Researcher: The target is a phosphoesterase from Bacillota: MKKILIFSDTHGDINRCLDIIEKADSVSAIFHAGDYTGDAEDLESIYPNIPIYYVKGNNDYFSKAPSHMLVTIDGVKIFITHGHEQNVKYEYEFMTLRKAAEKYDPDLIIFGHTHIPYTDYKGKATLLNPGSIRYTGTYAEAEIENGKLKTKIIEV

The starting minibinder is: MNYTREEIRELIRETMRENEGSKEAMLALMNELVVEQGHVLDEEDVAIMLEFKRERLERERAEKRRQ

Co-folded model of the target and the binder:
Amino acid sequence: MKKILIFSDTHGDINRCLDIIEKADSVSAIFHAGDYTGDAEDLESIYPNIPIYYVKGNNDYFSKAPSHMLVTIDGVKIFITHGHEQNVKYEYEFMTLRKAAEKYDPDLIIFGHTHIPYTDYKGKATLLNPGSIRYTGTYAEAEIENGKLKTKIIEV
Amino acid sequence: MNYTREEIRELIRETMRENEGSKEAMLALMNELVVEQGHVLDEEDVAIMLEFKRERLERERAEKRRQ
Repeated sequence: MKKILIFSDTHGDINRCLDIIEKADSVSAIFHAGDYTGDAEDLESIYPNIPIYYVKGNNDYFSKAPSHMLVTIDGVKIFITHGHEQNVKYEYEFMTLRKAAEKYDPDLIIFGHTHIPYTDYKGKATLLNPGSIRYTGTYAEAEIENGKLKTKIIEV
Repeated sequence: MNYTREEIRELIRETMRENEGSKEAMLALMNELVVEQGHVLDEEDVAIMLEFKRERLERERAEKRRQ
């Protein structure tokens, strides 16, 4: 079983991320959906043995981080993007995001930008926004085992 | 572009080695492999990058301790 921590829109508040990481028994990977990539890079420096996958958000203008990432972990294919280029603030069913991810046939789609924690299972892929540690006091966990995915949003 | 698995891992090793595990090299690889080519990274691809990154960070910490 692999435990994955999922953050987004930390906006300079990494201290609660550190507390969460330290209290977790084992962390196989961290995903950060942007705003700010600098926060993800700070976590990367502190935890050099944990893979950290991050993407640029709308406020990460000078970052060289990719606009999206595609990673397979234990048979689960994960697509992550910030969501600002997919109009997630203006679409209640997230159609543009789903179409952008669809060609990759993911099992999990992670986005941010809205600062609103959200999960749905309407398509093949789980759609997940962890919200913001800073603004909603939330993050997400994923547990992956033998191609099976289980997610939850956690209030801090 | 249609890289084989072997070509992807060799490109990762070569790029990371040439650039001493720099963050810039790792981000450039992710942009090329994922954004430009649509490649899905697996855990082995990432483990190669992580090895070079750990070595870079350890060198930087050793230098700071000497200052």

Modeller: All structures and binding outcomes here are computed predictions, not measurements.

Researcher: The first variant combines Val35Leu and Leu41Arg in the binder. Val35, in helix 2, rests against target Pro66 and His68, while loop residue Leu41 forms backbone hydrogen bonds with target Leu70 and Thr72. Is the target predicted to be bound less tightly?

Modeller: Yes, far less tightly, so the starting design remains the parent sequence. No reliable binding arrangement emerges, and neither replacement can be blamed individually.

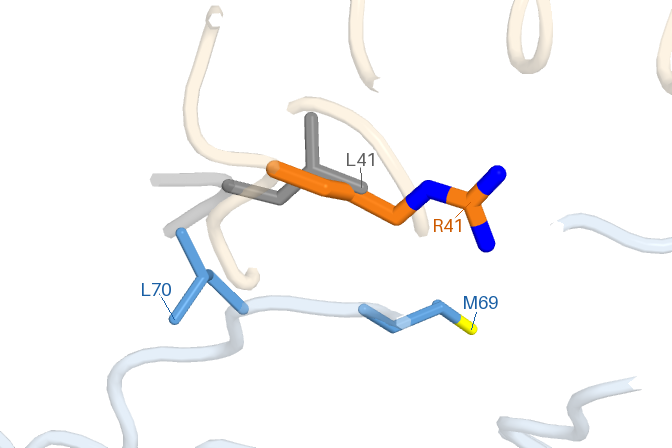
Leu41Arg near target Met69 and Leu70, with the old side chain gray, the new one orange and target residues blue. The close-ups each come from a single predicted structure, whose polar contacts are dashed; only those that persist from model to model count as bonds in the text.

Researcher: Binder Met30, in helix 2, lies against target Met69. Is Met30Arg good or bad for predicted binding?

Modeller: Very bad. Arginine still touches Met69 and adds a hydrogen bond to the backbone of target Ile52. Placing a charge against this largely nonpolar patch may cost more than that bond repays.

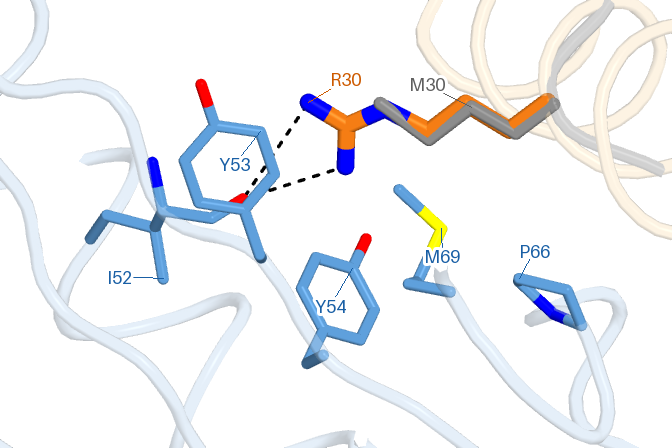
Met30Arg among target Ile52, Tyr53, Tyr54 and Met69.

Researcher: Leu41Phe and Asp42Gly alter the binder's backbone-bonded leucine and its loop neighbour, which grazes target Thr72. Is this a predicted improvement?

Modeller: No, a large step backward, with no dependable placement of the binder. A bulky ring or a more flexible backbone could unsettle the loop.

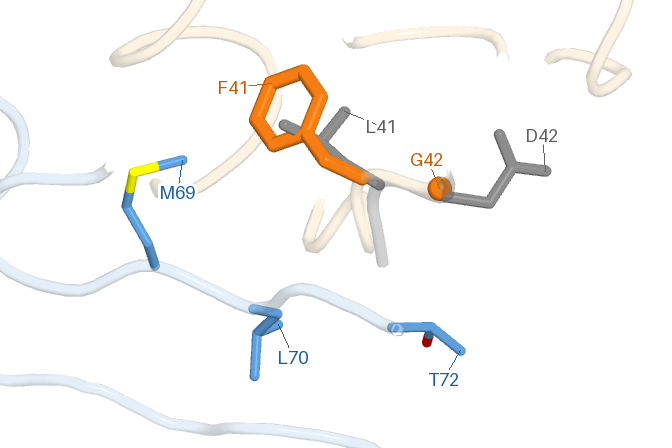
Leu41Phe and Asp42Gly beside target Met69, Leu70 and Thr72.

Researcher: Binder Asn31, in helix 2, hydrogen-bonds to the target's Lys64 backbone and touches its Pro66. What is expected of Asn31Tyr?

Modeller: Binding is likely much impaired. Tyrosine keeps the proline contact but loses the hydrogen bond, suggesting that the short amide has the reach this backbone needs.

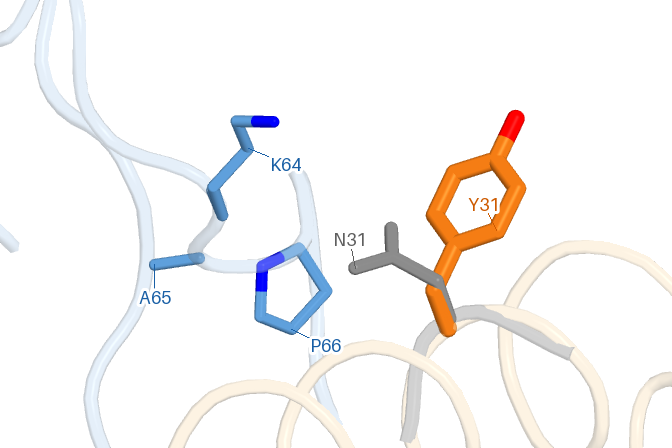
Asn31Tyr beside target Lys64, Ala65 and Pro66.

Researcher: Binder Lys23, in helix 2, forms a salt bridge with target Glu41. Binder Glu43, in helix 3, pairs with target Lys2, touches target Ile73 and hydrogen-bonds to the target's Asp74 backbone. Will Lys23Leu with Glu43Gly loosen predicted binding?

Modeller: Yes, greatly, and the binder's position becomes uncertain. Removing both charges plausibly costs both salt bridges, though their contributions cannot be separated.

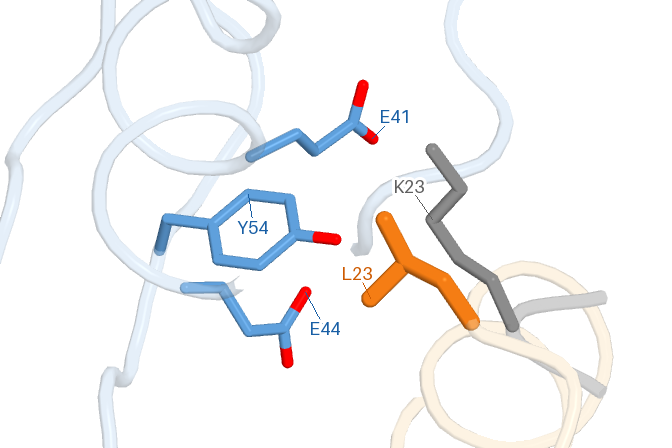
Lys23Leu laid onto the parent's pose, near target Glu41, Glu44 and Tyr54.

Researcher: Binder Leu41 holds target Leu70 and Thr72 through its backbone. Is Leu41Tyr alone good or bad?

Modeller: Very bad for predicted binding. Those bonds persist and tyrosine reaches target Met69, but binder Glu43 loses its hydrogen bond to target Asp74. Accommodating the ring may disturb the neighbouring helix.

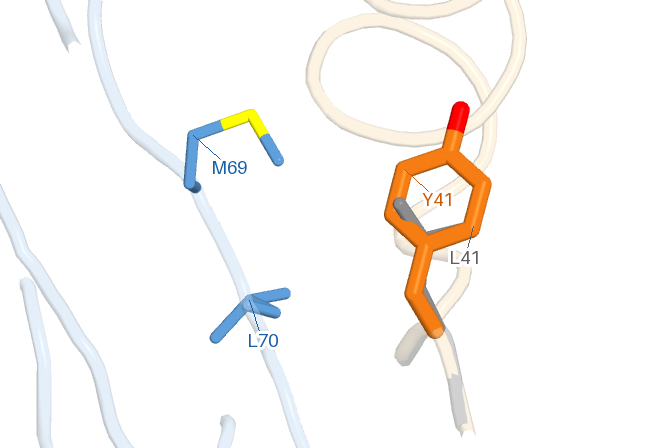
Leu41Tyr beside target Met69 and Leu70.

Researcher: Is Leu41Met, at that same backbone-bonded position, predicted to improve on the parent sequence?

Modeller: No, it is roughly equal, so leucine stays. Methionine preserves the backbone bonds, and its flexible, nonpolar side chain probably fits much as leucine does.

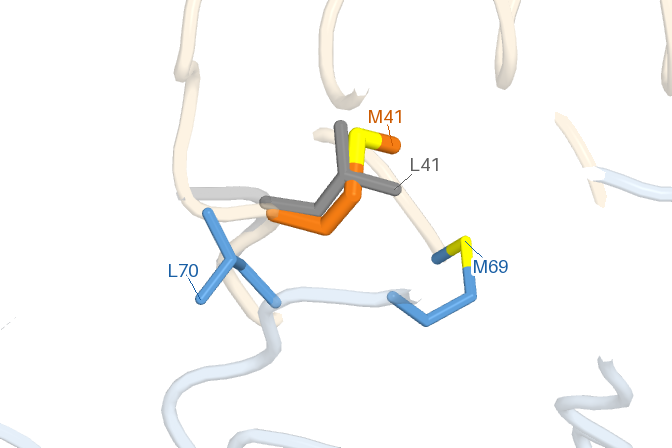
Leu41Met beside target Met69 and Leu70.

Researcher: Binder Val34, in helix 2, nestles against target His68, Met69 and Leu70. What is expected when Val34Phe accompanies Leu41Ser in the backbone-bonded loop?

Modeller: Binding is likely severely impaired, and no trustworthy complex emerges. Phenylalanine might crowd the surface, or serine might leave the loop poorly supported.

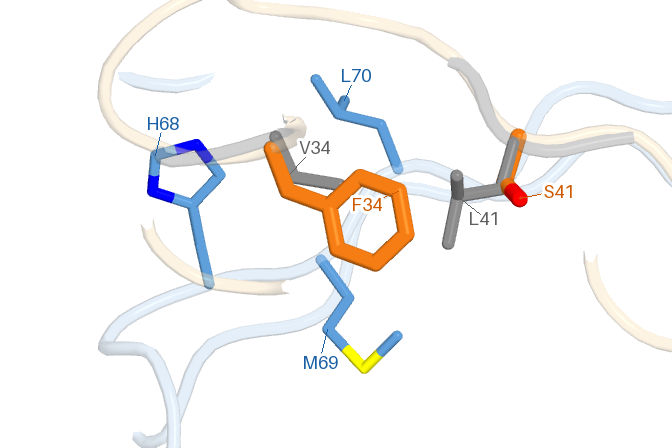
Val34Phe and Leu41Ser near target His68, Met69 and Leu70.

Researcher: Binder Met30 touches target Met69, and binder Val46, in helix 3, touches target Tyr53. Will the target be bound less tightly after Met30Gln and Val46Ser?

Modeller: No, more tightly in the prediction, and this becomes the parent sequence. Both contacts persist, serine adds a hydrogen bond to Tyr53, and binder Leu41 now also meets Met69. The added bond and packing may help, but neither replacement earns the credit alone.

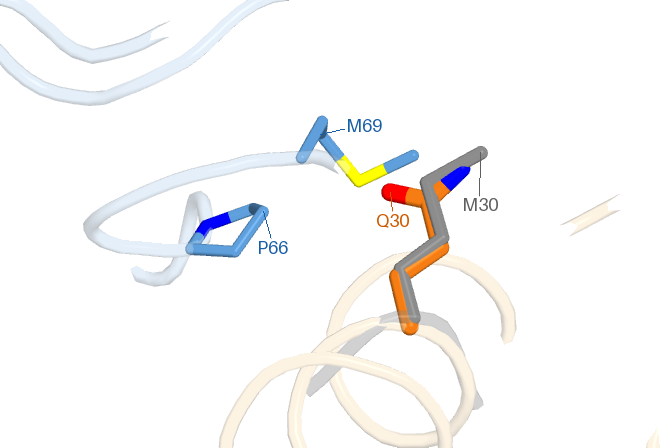
Met30Gln near target Pro66 and Met69.

Researcher: Binder Gln30 and Leu41 both now touch target Met69. Is Gln30Met with Leu41Gln good or bad?

Modeller: Very bad for modelled binding. The restored methionine finds no lasting target contact, while glutamine keeps the loop's backbone bonds but misses Met69. Lost packing there is a plausible cause, with either replacement potentially responsible.

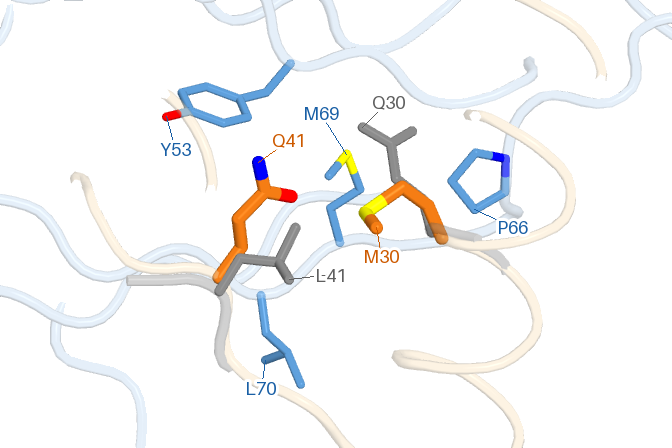
Gln30Met and Leu41Gln among target Tyr53, Pro66, Met69 and Leu70.

Researcher: Binder Ser46 touches and hydrogen-bonds to target Tyr53. Is Ser46Asp a predicted improvement?

Modeller: No, a step backward. Aspartate makes the same contacts, so they do not explain the decline. Partly burying its charge may be costly.

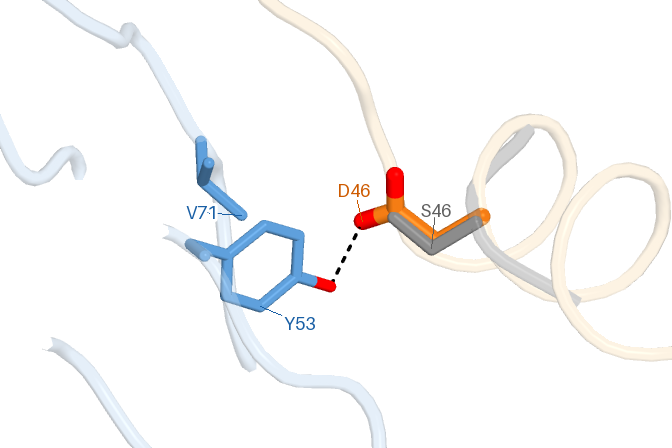
Ser46Asp beside target Tyr53 and Val71.

Researcher: What is expected of Ser46Met, replacing that same partner of target Tyr53?

Modeller: Likely comparable binding, so serine stays. Methionine gives up the hydrogen bond but lies against target Pro51 and Tyr53. Binder Glu43 gains packing with target Lys2, while binder Leu50 and Arg54 lose theirs with target Asn49. These changes may cancel.

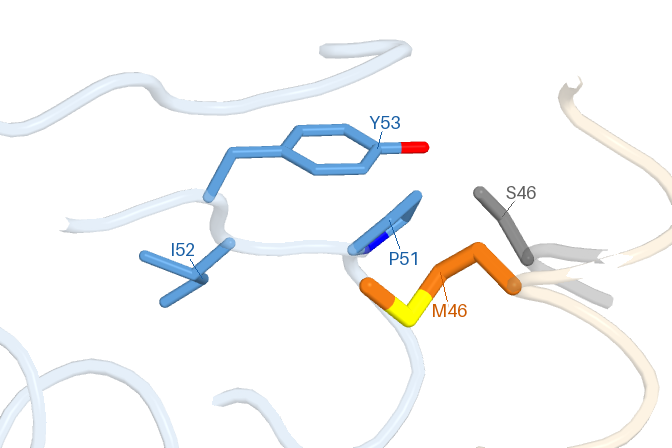
Ser46Met beside target Pro51, Ile52 and Tyr53.

Researcher: In helix 3, binder Glu43 engages target Lys2, Ile73 and Asp74, whereas binder Arg61 only brushes target Ser45 and Pro48. Will Glu43Leu with Arg61Ile weaken predicted binding?

Modeller: Yes, sharply, leaving no convincing docking position. Losing glutamate's polar interactions seems the likelier cause, although that replacement is not isolated.

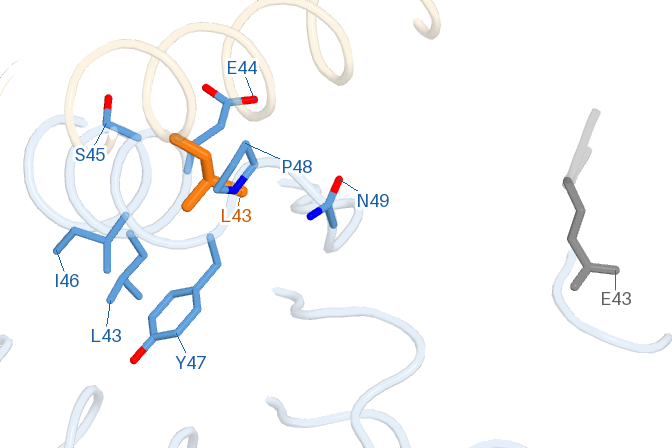
Glu43Leu laid onto the parent's pose, with target residues Leu43 through Asn49 drawn.

Researcher: His39, in the binder's loop, makes only glancing contact with target Leu70. Is His39Tyr good or bad?

Modeller: Good for predicted binding, and it joins Gln30 and Ser46 in the parent sequence. Tyrosine also just skims Leu70, so the contacts leave the gain unexplained.

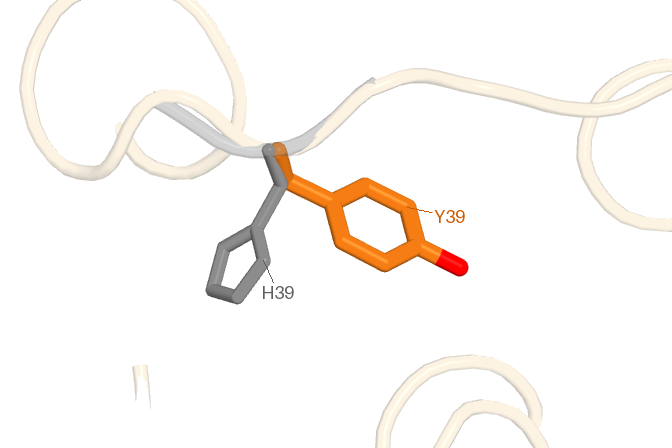
His39Tyr, with no target residue close enough to be drawn.

Researcher: Lys23Gln replaces the binder's salt-bridge partner for target Glu41. Is it a predicted improvement?

Modeller: No, a large step backward. Glutamine hydrogen-bonds to target Tyr54 instead, and the binder shifts. Its Leu41 loses packing with target Met69, as do its Lys53 and Arg54 with target Pro48. The salt bridge may help position this binder.

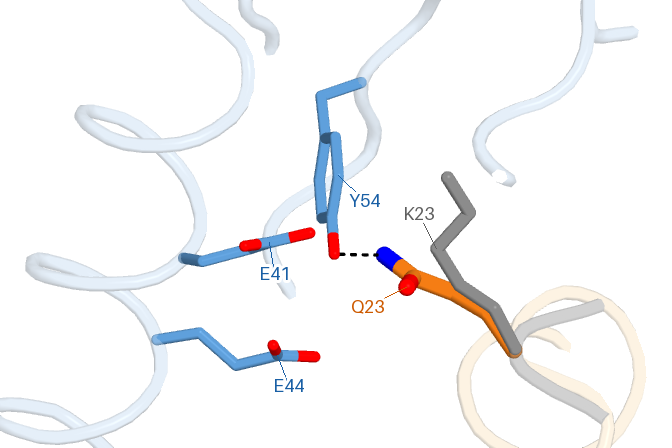
Lys23Gln near target Glu41, Glu44 and Tyr54, with the old binder laid onto the new pose.

Researcher: Binder Leu27, in helix 2, sits against target Tyr54, Lys64 and Ala65. What is expected of Leu27Trp?

Modeller: Likely comparable binding, so leucine stays. Tryptophan keeps those contacts, reaches target Glu41 and hydrogen-bonds to Tyr54. Binder Met26 and Gln30 also gain contact with target Tyr54 and Pro66, respectively. There appears to be room for a large ring, without a net benefit.

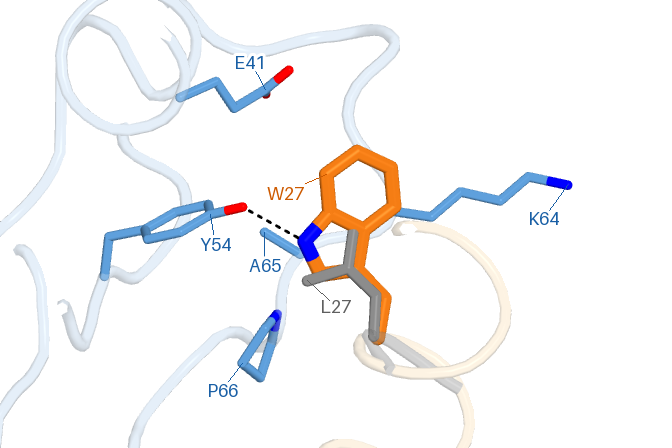
Leu27Trp among target Glu41, Tyr54, Lys64 and Ala65.

Researcher: Binder Tyr3, in a loop, has no persistent target contact, while binder Lys23 pairs with target Glu41. Will Tyr3Leu with Lys23Gln loosen predicted binding?

Modeller: Yes, greatly. Leucine likewise finds no regular partner, glutamine only grazes target Glu44 and Tyr54, and binder Leu41 loses its packing with target Met69. The missing salt bridge may again contribute.

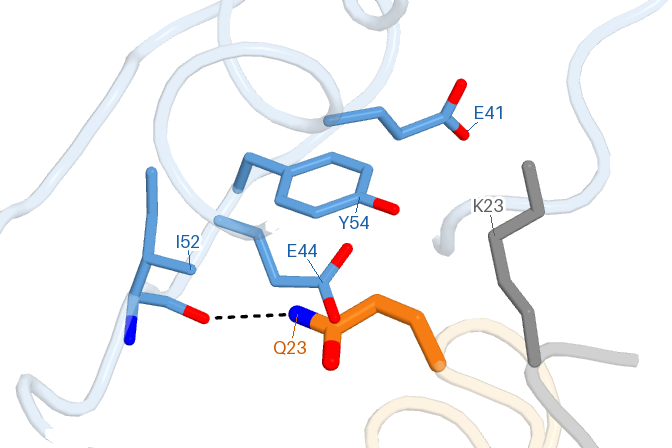
Lys23Gln near target Glu41, Glu44, Ile52 and Tyr54.

Researcher: Binder Arg56, in helix 3, has no consistent target contact. Is Arg56His good or bad when combined with Lys23Gln at the salt bridge?

Modeller: Neither: predicted binding is about equal, and the parent sequence stays. Glutamine hydrogen-bonds to target Glu44 and Tyr54, while binder Lys53 loses packing with target Glu44 and Pro48. The new bonds may offset the lost bridge. Histidine does not engage the target, so how it compensates is unclear.

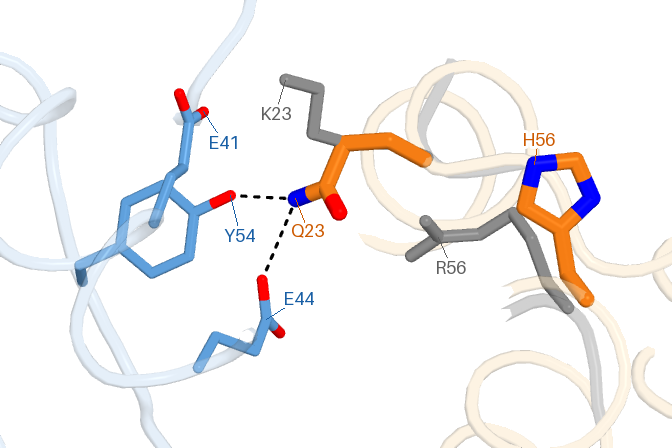
Lys23Gln and Arg56His with target Glu41, Glu44 and Tyr54.

Researcher: Binder Met49, in helix 3, also lacks a stable target contact. Is Met49Phe, with Lys23Gln again replacing the partner of target Glu41, a predicted improvement?

Modeller: No, a large step backward, with the complex too uncertain to assign contacts. Lys23Gln alone is already damaging, so phenylalanine's role is unresolved.

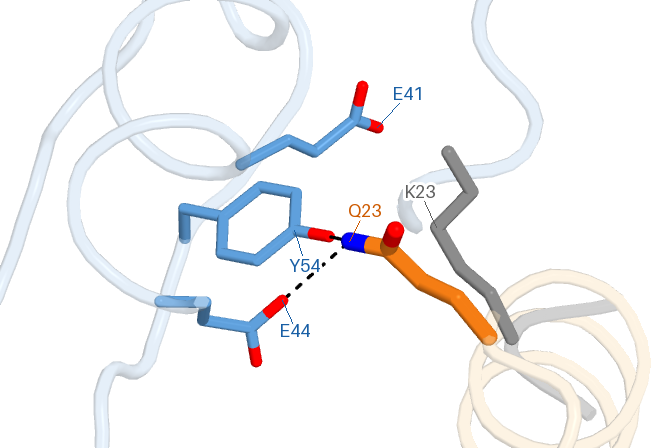
Lys23Gln near target Glu41, Glu44 and Tyr54.

Researcher: Which design is best overall?

Modeller: The one carrying Met30Gln, His39Tyr and Val46Ser, with a confidently modelled interface and far better predicted binding than the start: MNYTREEIRELIRETMRENEGSKEAMLALQNELVVEQGYVLDEEDSAIMLEFKRERLERERAEKRRQ

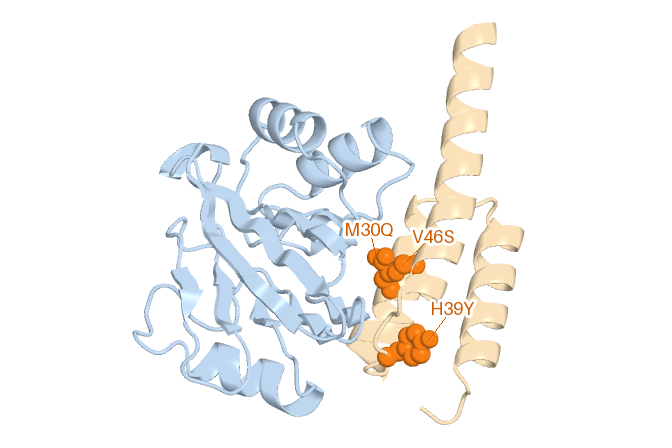
The final complex, with the target pale blue, the binder pale orange and side chains differing from the start as orange spheres.

Researcher: What does this target want from a binder?

Modeller: The predictions favor a loop whose backbone at position 41 bonds to target Leu70 and Thr72, with leucine or methionine as the side chain. They also favor complementary charges, with binder Lys23, Glu43 and Lys53 facing target Glu41, Lys2 and Glu44, respectively. Of these, only Lys23 is replaced alone, and its loss is tolerated only alongside Arg56His.

Binder Leu27, Val34, Val35, Val40, Leu50 and Leu57 supply nonpolar packing, with room for tryptophan at 27, while the short amide of binder Asn31 reaches the target backbone. The binder also fares better with Tyr39 and with the Gln30 and Ser46 pair, although methionine serves about equally at 46.

The predictions argue against arginine at binder position 30, aspartate at 46, and tyrosine at 31 or 41. They favor preserving the existing polar contacts and snug packing, since extra contacts do not reliably bring a gain.